The binder covered a mixed patch on a Cys/Met metabolism pyridoxal-phosphate-dependent enzyme from Cereibacter changlensis. One side of the patch was helical, with small greasy residues and an acid. Next to it ran a strand where charged and greasy residues sat close together, and loops carrying an arginine, a glycine and prolines closed the edge. Such a surface offers shallow greasy packing and a few charges to pair with.

The binder was a nanobody, a single antibody domain that binds mainly through three loops, CDR1 to CDR3. Structures and outcomes alike were computed, with better or worse binding judged from predicted complexes and never measured.

Target sequence: MRYRLAFALILAAAPALADPPDDAEPIGPAEALDCVAARYRGEALRLRDDEDGLVQEVRWLTPAGNVLQIELTGPGCRFIEVKGVGQAEARILPGKTP

Starting nanobody: QVQLQESGGGLVQPGGSLRLSCTASESSDEIFSYGWYRQISGKERELVARIMVNSPNTDYSDSVKGRFTITRDNTKNTVYLQMNSLKRGDTAVYYCNAKLLRGFTLEDIWGQGTQVTVSS

Computed backbone of the complex, before any changes:
Amino acid sequence: MRYRLAFALILAAAPALADPPDDAEPIGPAEALDCVAARYRGEALRLRDDEDGLVQEVRWLTPAGNVLQIELTGPGCRFIEVKGVGQAEARILPGKTP
Amino acid sequence: QVQLQESGGGLVQPGGSLRLSCTASESSDEIFSYGWYRQISGKERELVARIMVNSPNTDYSDSVKGRFTITRDNTKNTVYLQMNSLKRGDTAVYYCNAKLLRGFTLEDIWGQGTQVTVSS
């Protein structure tokens, strides 16, 4: 017999969507994908722009099957926010071959 | 439009080696990764190895790590899978994959597959 689970969780104050840095610049979807792929093992499930192209959102599948929600902007690979439990599992450490 | 052709499969004894090749019919700036997948009879297709086009990063399944190596030769539009220390459990059809980003749309291209059989 199944019962509804109480979903009254303490909302950890999820950080509000982090604002992009004041000096953020638009980043294209291909560059954003390259940025994510350089930092995390896995593959992209979806890309979309946000903030009228200033921010790219990437939904990323990790090798363990976790899904990350990643926001980044330019110039360079400037990660604004990474949500999901697979961050450590998928992380490519600098100077280490995955 | 882009087509992938695998080669290099065959019969090999346990402990042996094979090198698979996968050639793309043309270069494309939209390809962001290549991969090798395999389908063991009666199972779902699984990732074996992945290589990113615009970074040095590779990824391997745990079952092949240390034994298999994925590499690329951009001048030939070709990706390779060097398979060493082969085991009977590596018997499968091996598929080449390319992933493309067109705008915001992600696409997969698959080869027709090449059989690898590890048996004495």

Both chains are numbered sequentially from the first residue shown. In the starting model, CDR3 did much of the greasy work: L101 sat against the target's P29, A30, L33 and L47, F104 covered P29, L47, R48 and D49, and L106 lay on A44, L45 and L47. K99 and R50 both paired with the target's E43, and D59 paired with R41. F32 in CDR1 rested on L33. In CDR2, M52 touched A37, N54 bonded to D34, and N57 reached A37 and I92. Each design below changed the incumbent, meaning the best design so far.

### Design 1: T58K and G103R

Two swaps were made in the starting nanobody: T to K at position 58 in CDR2, and G to R at position 103 in CDR3. T58 only grazed the target's P98, and G103 only grazed P29.

The pair was predicted to be deleterious, so the incumbent stayed. K58 and R103 made the same slight contacts as the residues they replaced. Two added positive charges had found no partner, but the contacts do not explain the loss.

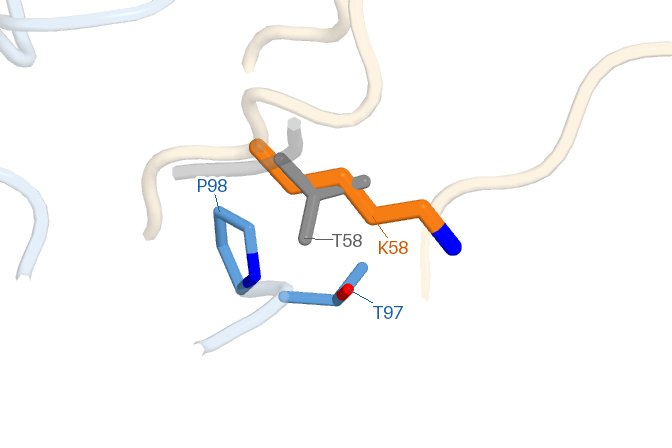
Close-up of T58K near the target's T97 and P98, with the old side chain in gray, the new one in orange and the target's residues in blue. Dashes in these pictures mark polar contacts in a single prediction; the text follows the consensus of the predictions, so the two can differ.

### Design 2: E30G and N57Y

The incumbent next took E to G at position 30 in CDR1 and N to Y at position 57 in CDR2. E30 had no lasting contact with the target. N57 hydrogen-bonded to the backbone of A37 and packed against I92.

The calculation strongly disfavored this design, and the incumbent was kept. Y57 still touched I92, added R41, and exchanged its bond to A37 for one to the backbone of G42. Elsewhere, L101 lost its contact with the target's L47. These changes look too modest to account for so large a drop.

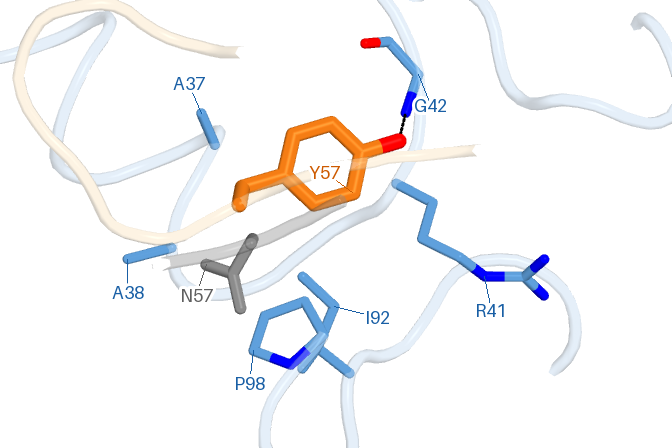
Close-up of N57Y with the target's A37, A38, R41, G42, I92 and P98.

### Design 3: K99L and L106E

Both swaps fell in CDR3: K to L at position 99 and L to E at position 106. K99 formed a salt bridge with the target's E43, while L106 packed on A44, L45 and L47.

The result was predicted to be strongly deleterious, and the incumbent stood. No dependable placement came out of the model, so new contacts cannot be read. A likely reason is charge: the pair removed a positive partner of E43 and put a negative side chain into a greasy contact nearby.

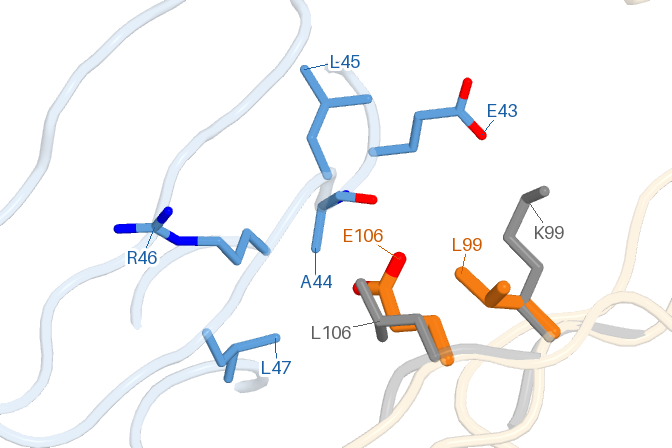
Close-up of K99L and L106E, the variant laid onto the earlier design's pose, with the target's E43, A44, L45, R46 and L47.

### Design 4: N57D and D59W

Here the incumbent's CDR2 received N to D at position 57 and D to W at position 59. N57 had its backbone bond to A37 and its contact with I92. D59 held R41 through a salt bridge.

This design was disfavored by the calculation, though not drastically, and was not carried forward. D57 packed on A38, and W59 lay against R41, G42 and I92. The binder's D62 now paired with R41, while N54 lost D34 and L106 lost L47. Since R41 still had an acidic partner, the contacts leave the cause unsettled.

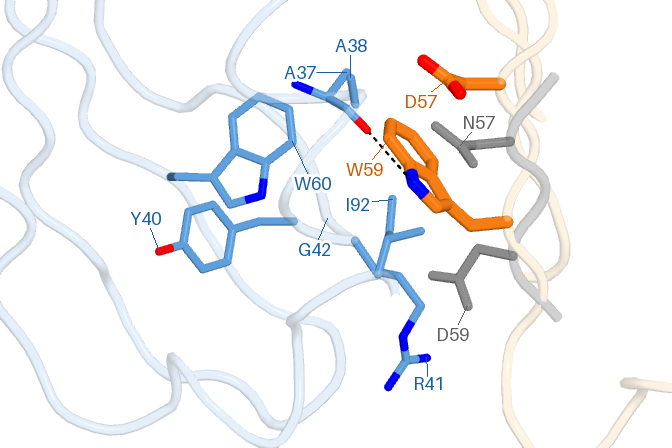
Close-up of N57D and D59W with the target's A37, A38, Y40, R41, G42, W60 and I92.

### Design 5: N57W and K99H

Position 57 changed again, this time from N to W, together with K to H at position 99. In the incumbent, N57 bonded to the backbone of A37 and touched I92, and K99 paired with E43.

The pair was predicted to be strongly deleterious, leaving the incumbent in place. The model gave no trustworthy arrangement of the new side chains. Histidine is usually mostly uncharged at neutral pH, so a weaker pairing with E43 may have contributed, but W57 was never tested apart from it.

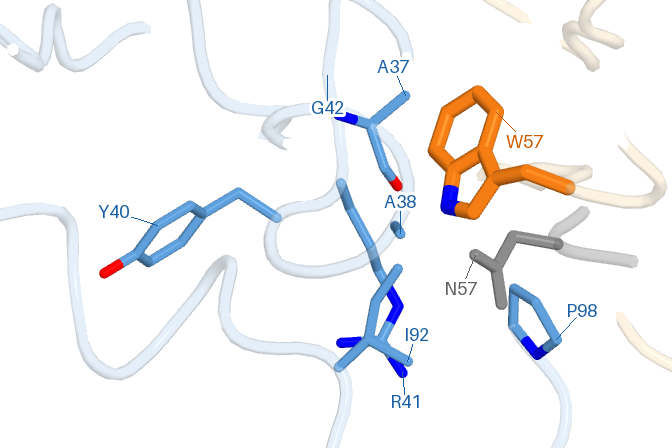
Close-up of N57W with the target's A37, A38, Y40, R41, G42, I92 and P98.

### Design 6: N54K, D59W and K99R

Three swaps went into the incumbent: N to K at position 54, D to W at position 59 and K to R at position 99. N54 was bonded to D34, D59 paired with R41, and K99 paired with E43.

The calculation disfavored the trio by a wide margin, and the incumbent remained. Again the new pose was too uncertain to interpret. R99 kept the positive charge and K54 brought one toward an acid, so simple charge matching does not explain the result.

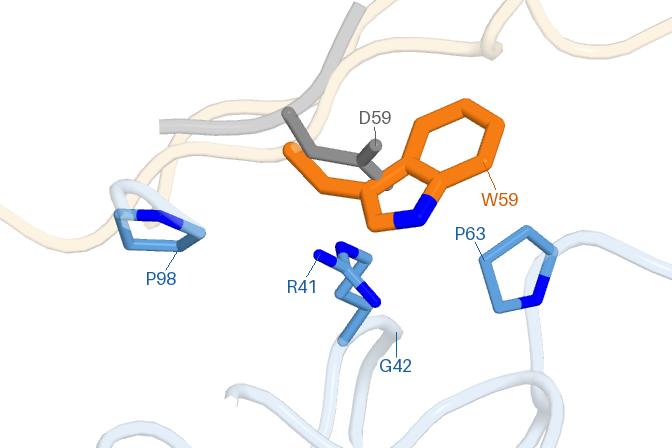
Close-up of D59W with the target's R41, G42, P63 and P98.

### Design 7: S55I, N57L and F104N

This design combined S to I at position 55 and N to L at position 57, both in CDR2, with F to N at position 104 in CDR3. S55 had no steady contact. N57 touched A37 and I92, and F104 covered P29, L47, R48 and D49.

The trio was predicted to be beneficial and became the new incumbent. I55 packed on D34, L57 on A37 and P98, and N104 on P29 and L47 with a hydrogen bond to Q56. Y37 also bonded to E43, although N54 lost D34 and L101 lost L47. Greasy side chains in CDR2 probably suited the small greasy residues there, but the three swaps were not separated.

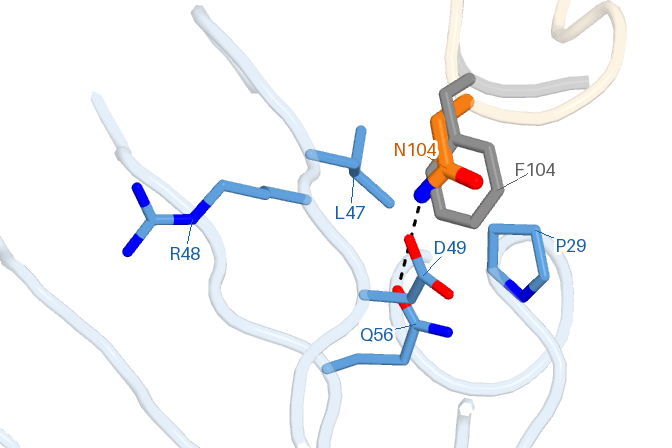
Close-up of F104N with the target's P29, L47, R48, D49 and Q56.

### Design 8: R50H, K99Y and N104W

Starting from the new incumbent, R became H at position 50, K became Y at position 99 and N became W at position 104. R50 and K99 both paired with E43, and R50 also bonded to the backbone of G42. N104 touched P29 and L47 and bonded to Q56.

A large loss was predicted, and the incumbent held. No reliable pose was available for the new residues. Weakening or removing both positive charges that faced E43 is a plausible cause, though W104 may have played a part.

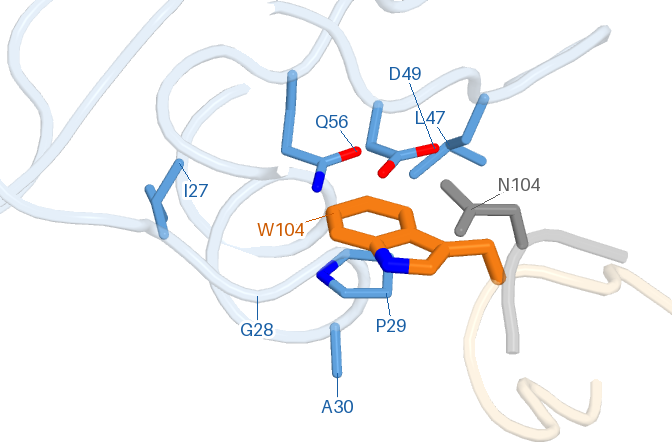
Close-up of N104W, the variant laid onto the earlier design's pose, with the target's I27, G28, P29, A30, L47, D49 and Q56.

### Design 9: F32M, N54T and N104Y

The swaps were F to M at position 32, N to T at position 54 and N to Y at position 104. F32 packed on L33, N54 now only brushed D34, and N104 had its contacts with P29, L47 and Q56.

This design was predicted to be neutral, and the incumbent was retained. M32 reached A30 as well as L33, T54 bonded to D34, and Y104 spread over P29, L47, R48, D49 and Q56 while keeping a bond to Q56. L101 regained L47, but L106 lost it. The added contacts brought no clear predicted gain.

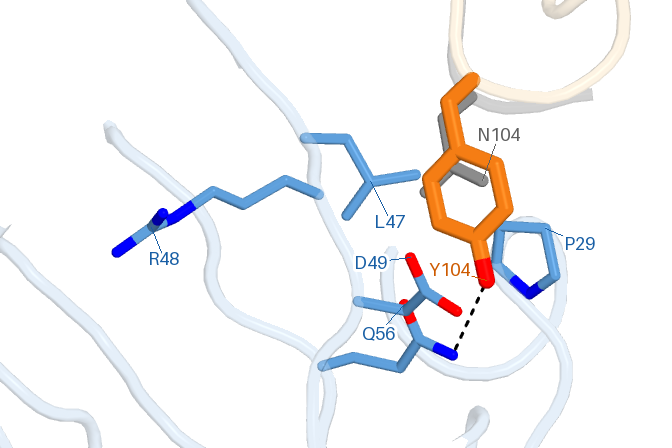
Close-up of N104Y with the target's P29, L47, R48, D49 and Q56.

### Design 10: D59Q, K99A and N104I

The incumbent then took D to Q at position 59, K to A at position 99 and N to I at position 104. D59 paired with R41 and touched P98, K99 paired with E43, and N104 sat on P29 and L47 with its bond to Q56.

The calculation strongly disfavored the combination, so the incumbent was unchanged. The binder settled in a different pose, where Q59 and A99 had no steady contact and I104 packed on V67. Losing K99's charge opposite E43 may have helped to release the original arrangement.

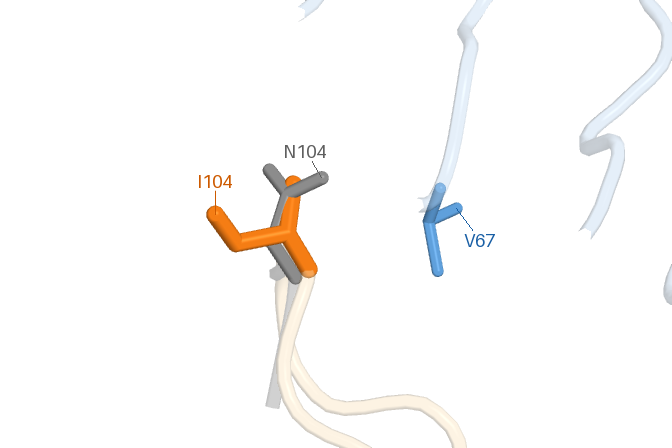
Close-up of N104I, the old binder laid onto the new pose, with the target's V67.

### Design 11: F32V, L101Q and G103L

Now F changed to V at position 32, L to Q at position 101 and G to L at position 103. F32 packed on L33, L101 on P29, A30 and L33, and G103 merely brushed P29.

The trio was predicted to be strongly deleterious and was set aside. The model offered no firm new contacts. Q101 would have put a polar side chain where a greasy one had packed, a likely but unisolated cost.

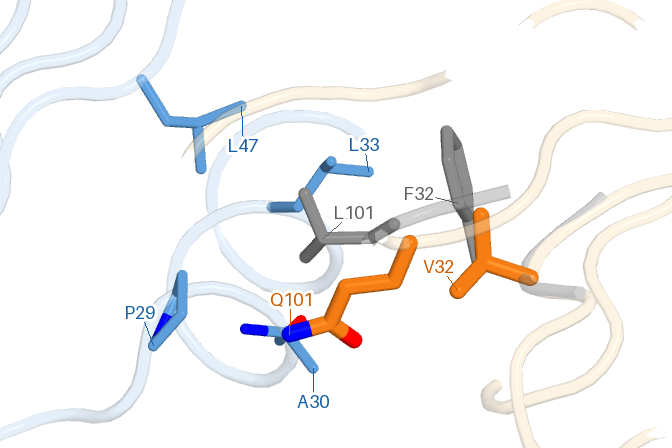
Close-up of F32V and L101Q, the variant laid onto the earlier design's pose, with the target's P29, A30, L33 and L47.

### Design 12: I55E, T58G and D59E

All three swaps lay in CDR2: I to E at position 55, T to G at position 58 and D to E at position 59. I55 packed on D34, T58 grazed P98, and D59 touched P98 and paired with R41.

By the calculation this was a heavily disfavored design, and the incumbent survived. Its predicted pose was too unsure to describe. E55 would have brought a negative charge toward the target's negative D34, so repulsion is a reasonable suspicion.

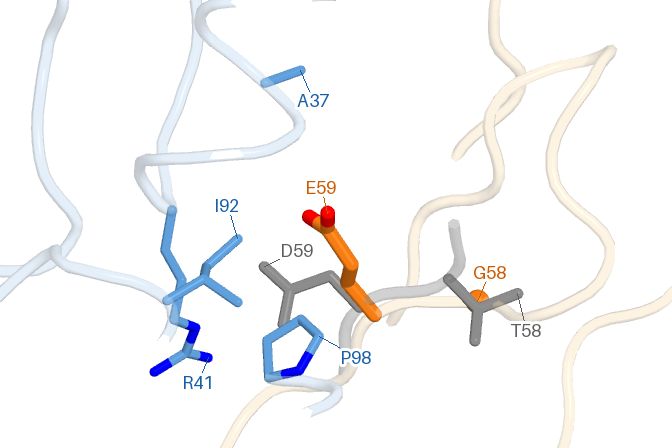
Close-up of T58G and D59E, the variant laid onto the earlier design's pose, with the target's A37, R41, I92 and P98.

### Design 13: F32L, L57F and L101Y

The next swaps were F to L at position 32, L to F at position 57 and L to Y at position 101. F32 packed on L33, L57 on A37 and P98, and L101 on P29, A30 and L33.

The outcome was predicted to be strongly deleterious, and the incumbent stayed. No new contacts could be assigned with confidence. Y101 was larger and more polar than leucine, which may have fitted poorly, but the other two swaps could also have mattered.

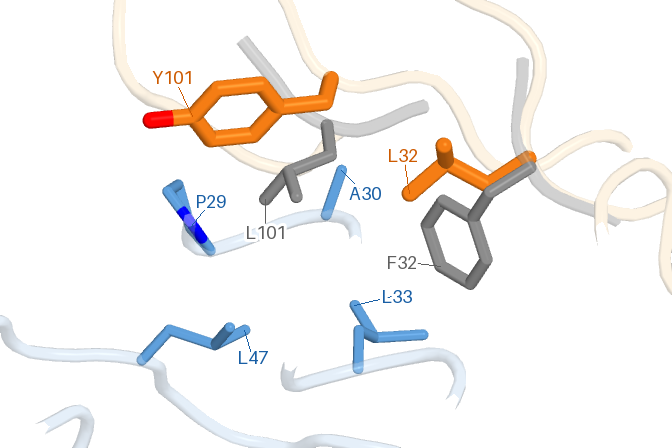
Close-up of F32L and L101Y, the variant laid onto the earlier design's pose, with the target's P29, A30, L33 and L47.

### Design 14: F32H and T58S

Two swaps were made here: F to H at position 32 and T to S at position 58. F32 packed on L33, and T58 just grazed P98.

The calculation favored this pair, which became the incumbent. H32 touched A30 and L33 and hydrogen-bonded to both D34 and the backbone of A30, while S58 still only grazed P98. K99 gained a bond to the backbone of A44, although L106 lost L45, R46 and L47. The polar ring of H32, able to pack and bond at once, is a likely contributor.

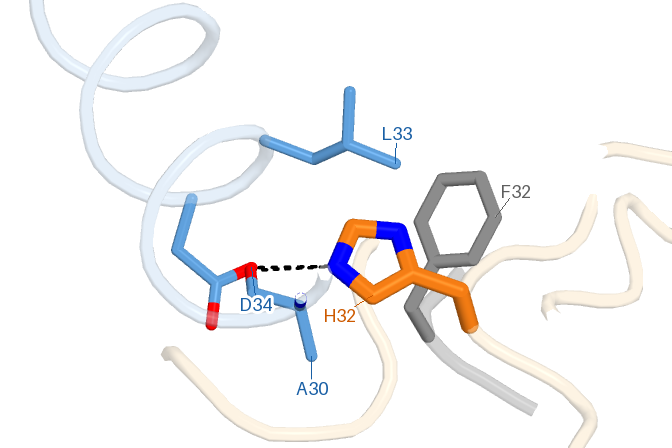
Close-up of F32H with the target's A30, L33 and D34.

### Design 15: M52G, S58R and D59G

CDR2 changed at three places: M to G at position 52, S to R at position 58 and D to G at position 59. M52 packed on A37 and S58 grazed P98. D59 touched P98, paired with R41 and bonded to the backbone of G42.

This design was predicted to be beneficial and replaced the incumbent. G52 had no steady contact, R58 brushed I92 and P98, and G59 brushed R41 and P98. Elsewhere, R50 packed on E43, the binder's own L47 on G42, and L57 on D34, while L57 lost P98 and K65 lost a bond to its backbone. Because the swapped residues themselves gave up contacts, the gain has no obvious explanation.

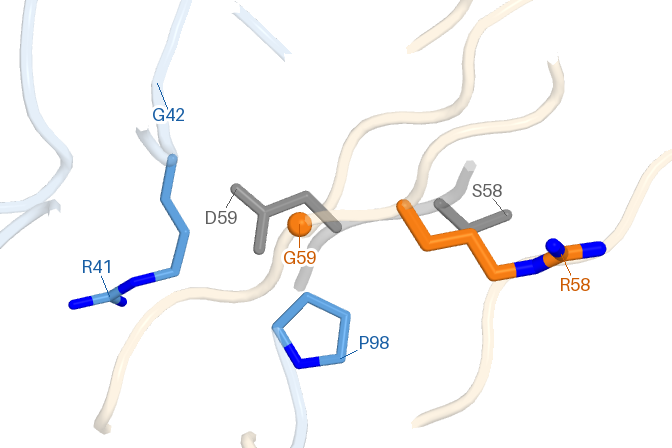
Close-up of S58R and D59G with the target's R41, G42 and P98.

### Design 16: L57T, L101F and G103L

The new incumbent received L to T at position 57, L to F at position 101 and G to L at position 103. L57 packed on D34, A37 and A38, L101 on P29, A30 and L33, and G103 grazed P29.

It was strongly disfavored by the calculation, and the incumbent remained. The modelled placement was not dependable enough to yield contacts. F101 was still greasy but bulkier than leucine, so size may have been a problem there.

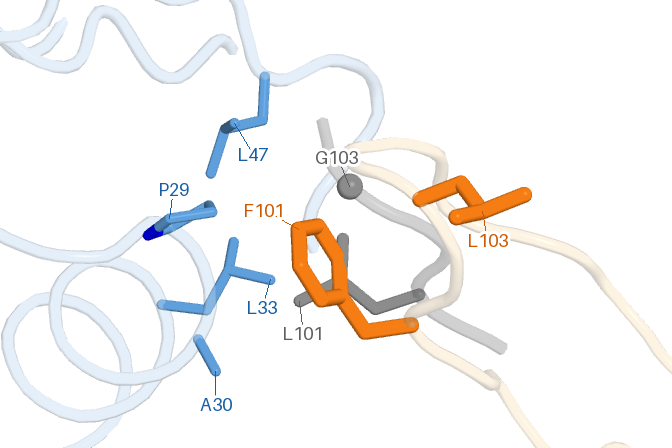
Close-up of L101F and G103L with the target's P29, A30, L33 and L47.

### Design 17: I55S, L57N and N104F

Three positions changed: I to S at position 55, L to N at position 57 and N to F at position 104. I55 packed on D34, L57 on D34, A37 and A38, and N104 on P29, L47 and D49 with a bond to Q56.

The design was predicted to be neutral, so the incumbent was kept. S55 still touched D34. N57 bonded to the backbone of D34 and packed on A37 and A38, while F104 kept its packing but lost the bond to Q56. K99 no longer packed on E43. Polar and greasy contacts seem to have been exchanged at little net cost.

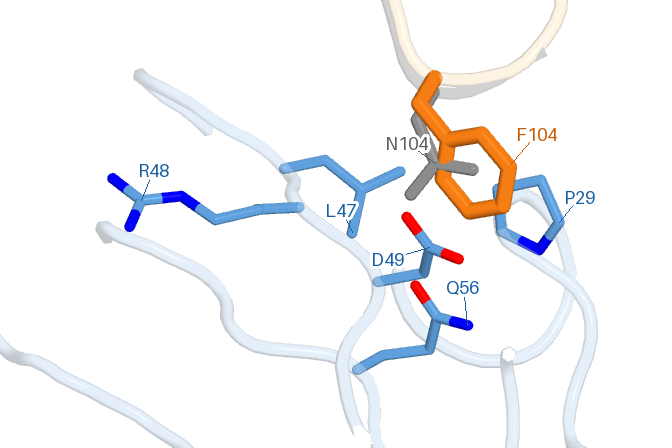
Close-up of N104F with the target's P29, L47, R48, D49 and Q56.

### The best design

The incumbent from design 15 finished as the best, with a large predicted improvement over the starting nanobody. It carried F32H, M52G, S55I, N57L, T58R, D59G and F104N.

Final nanobody: QVQLQESGGGLVQPGGSLRLSCTASESSDEIHSYGWYRQISGKERELVARIGVNIPLRGYSDSVKGRFTITRDNTKNTVYLQMNSLKRGDTAVYYCNAKLLRGNTLEDIWGQGTQVTVSS

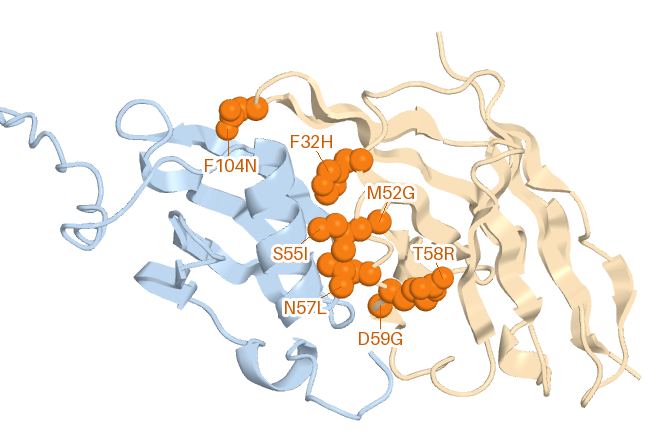
The whole final complex, with the target in pale blue, the binder in pale orange and the side chains that differ from the start as orange spheres.

### What this target wants from a binder

The predictions favored a positive side chain at position 99, facing the target's E43. Every replacement of K99 came in a strongly disfavored design, including R99, which kept the charge, but none was tested alone. R50 faced the same acid, and its one replacement also fell in a poor group.

At position 101, the predictions favored leucine against P29, A30 and L33. Q, Y and F all appeared in strongly disfavored designs, always with other swaps. Keeping L106 greasy and G103 small is also the cautious choice.

Position 32 suited a side chain that could both pack on A30 and L33 and bond to D34, as histidine did. Methionine was tolerated in a neutral group.

In CDR2, I55 and L57 belonged to the best design, yet S55 and N57 together, alongside F104, were predicted to be neutral. Modest side chains, greasy or polar, therefore seem workable. Y, W and F at position 57 all appeared in strongly disfavored groups, as did E55, which would face D34. Position 104 was more forgiving: N, Y and F all occurred in acceptable designs.

The pairing of D59 with R41 was not essential, since G59 was part of a favored design and D62 paired with R41 in the final model. What the predictions favor avoiding is the loss of positive charge opposite E43, negative charge near E43 or D34, and polar or bulkier replacements for L101.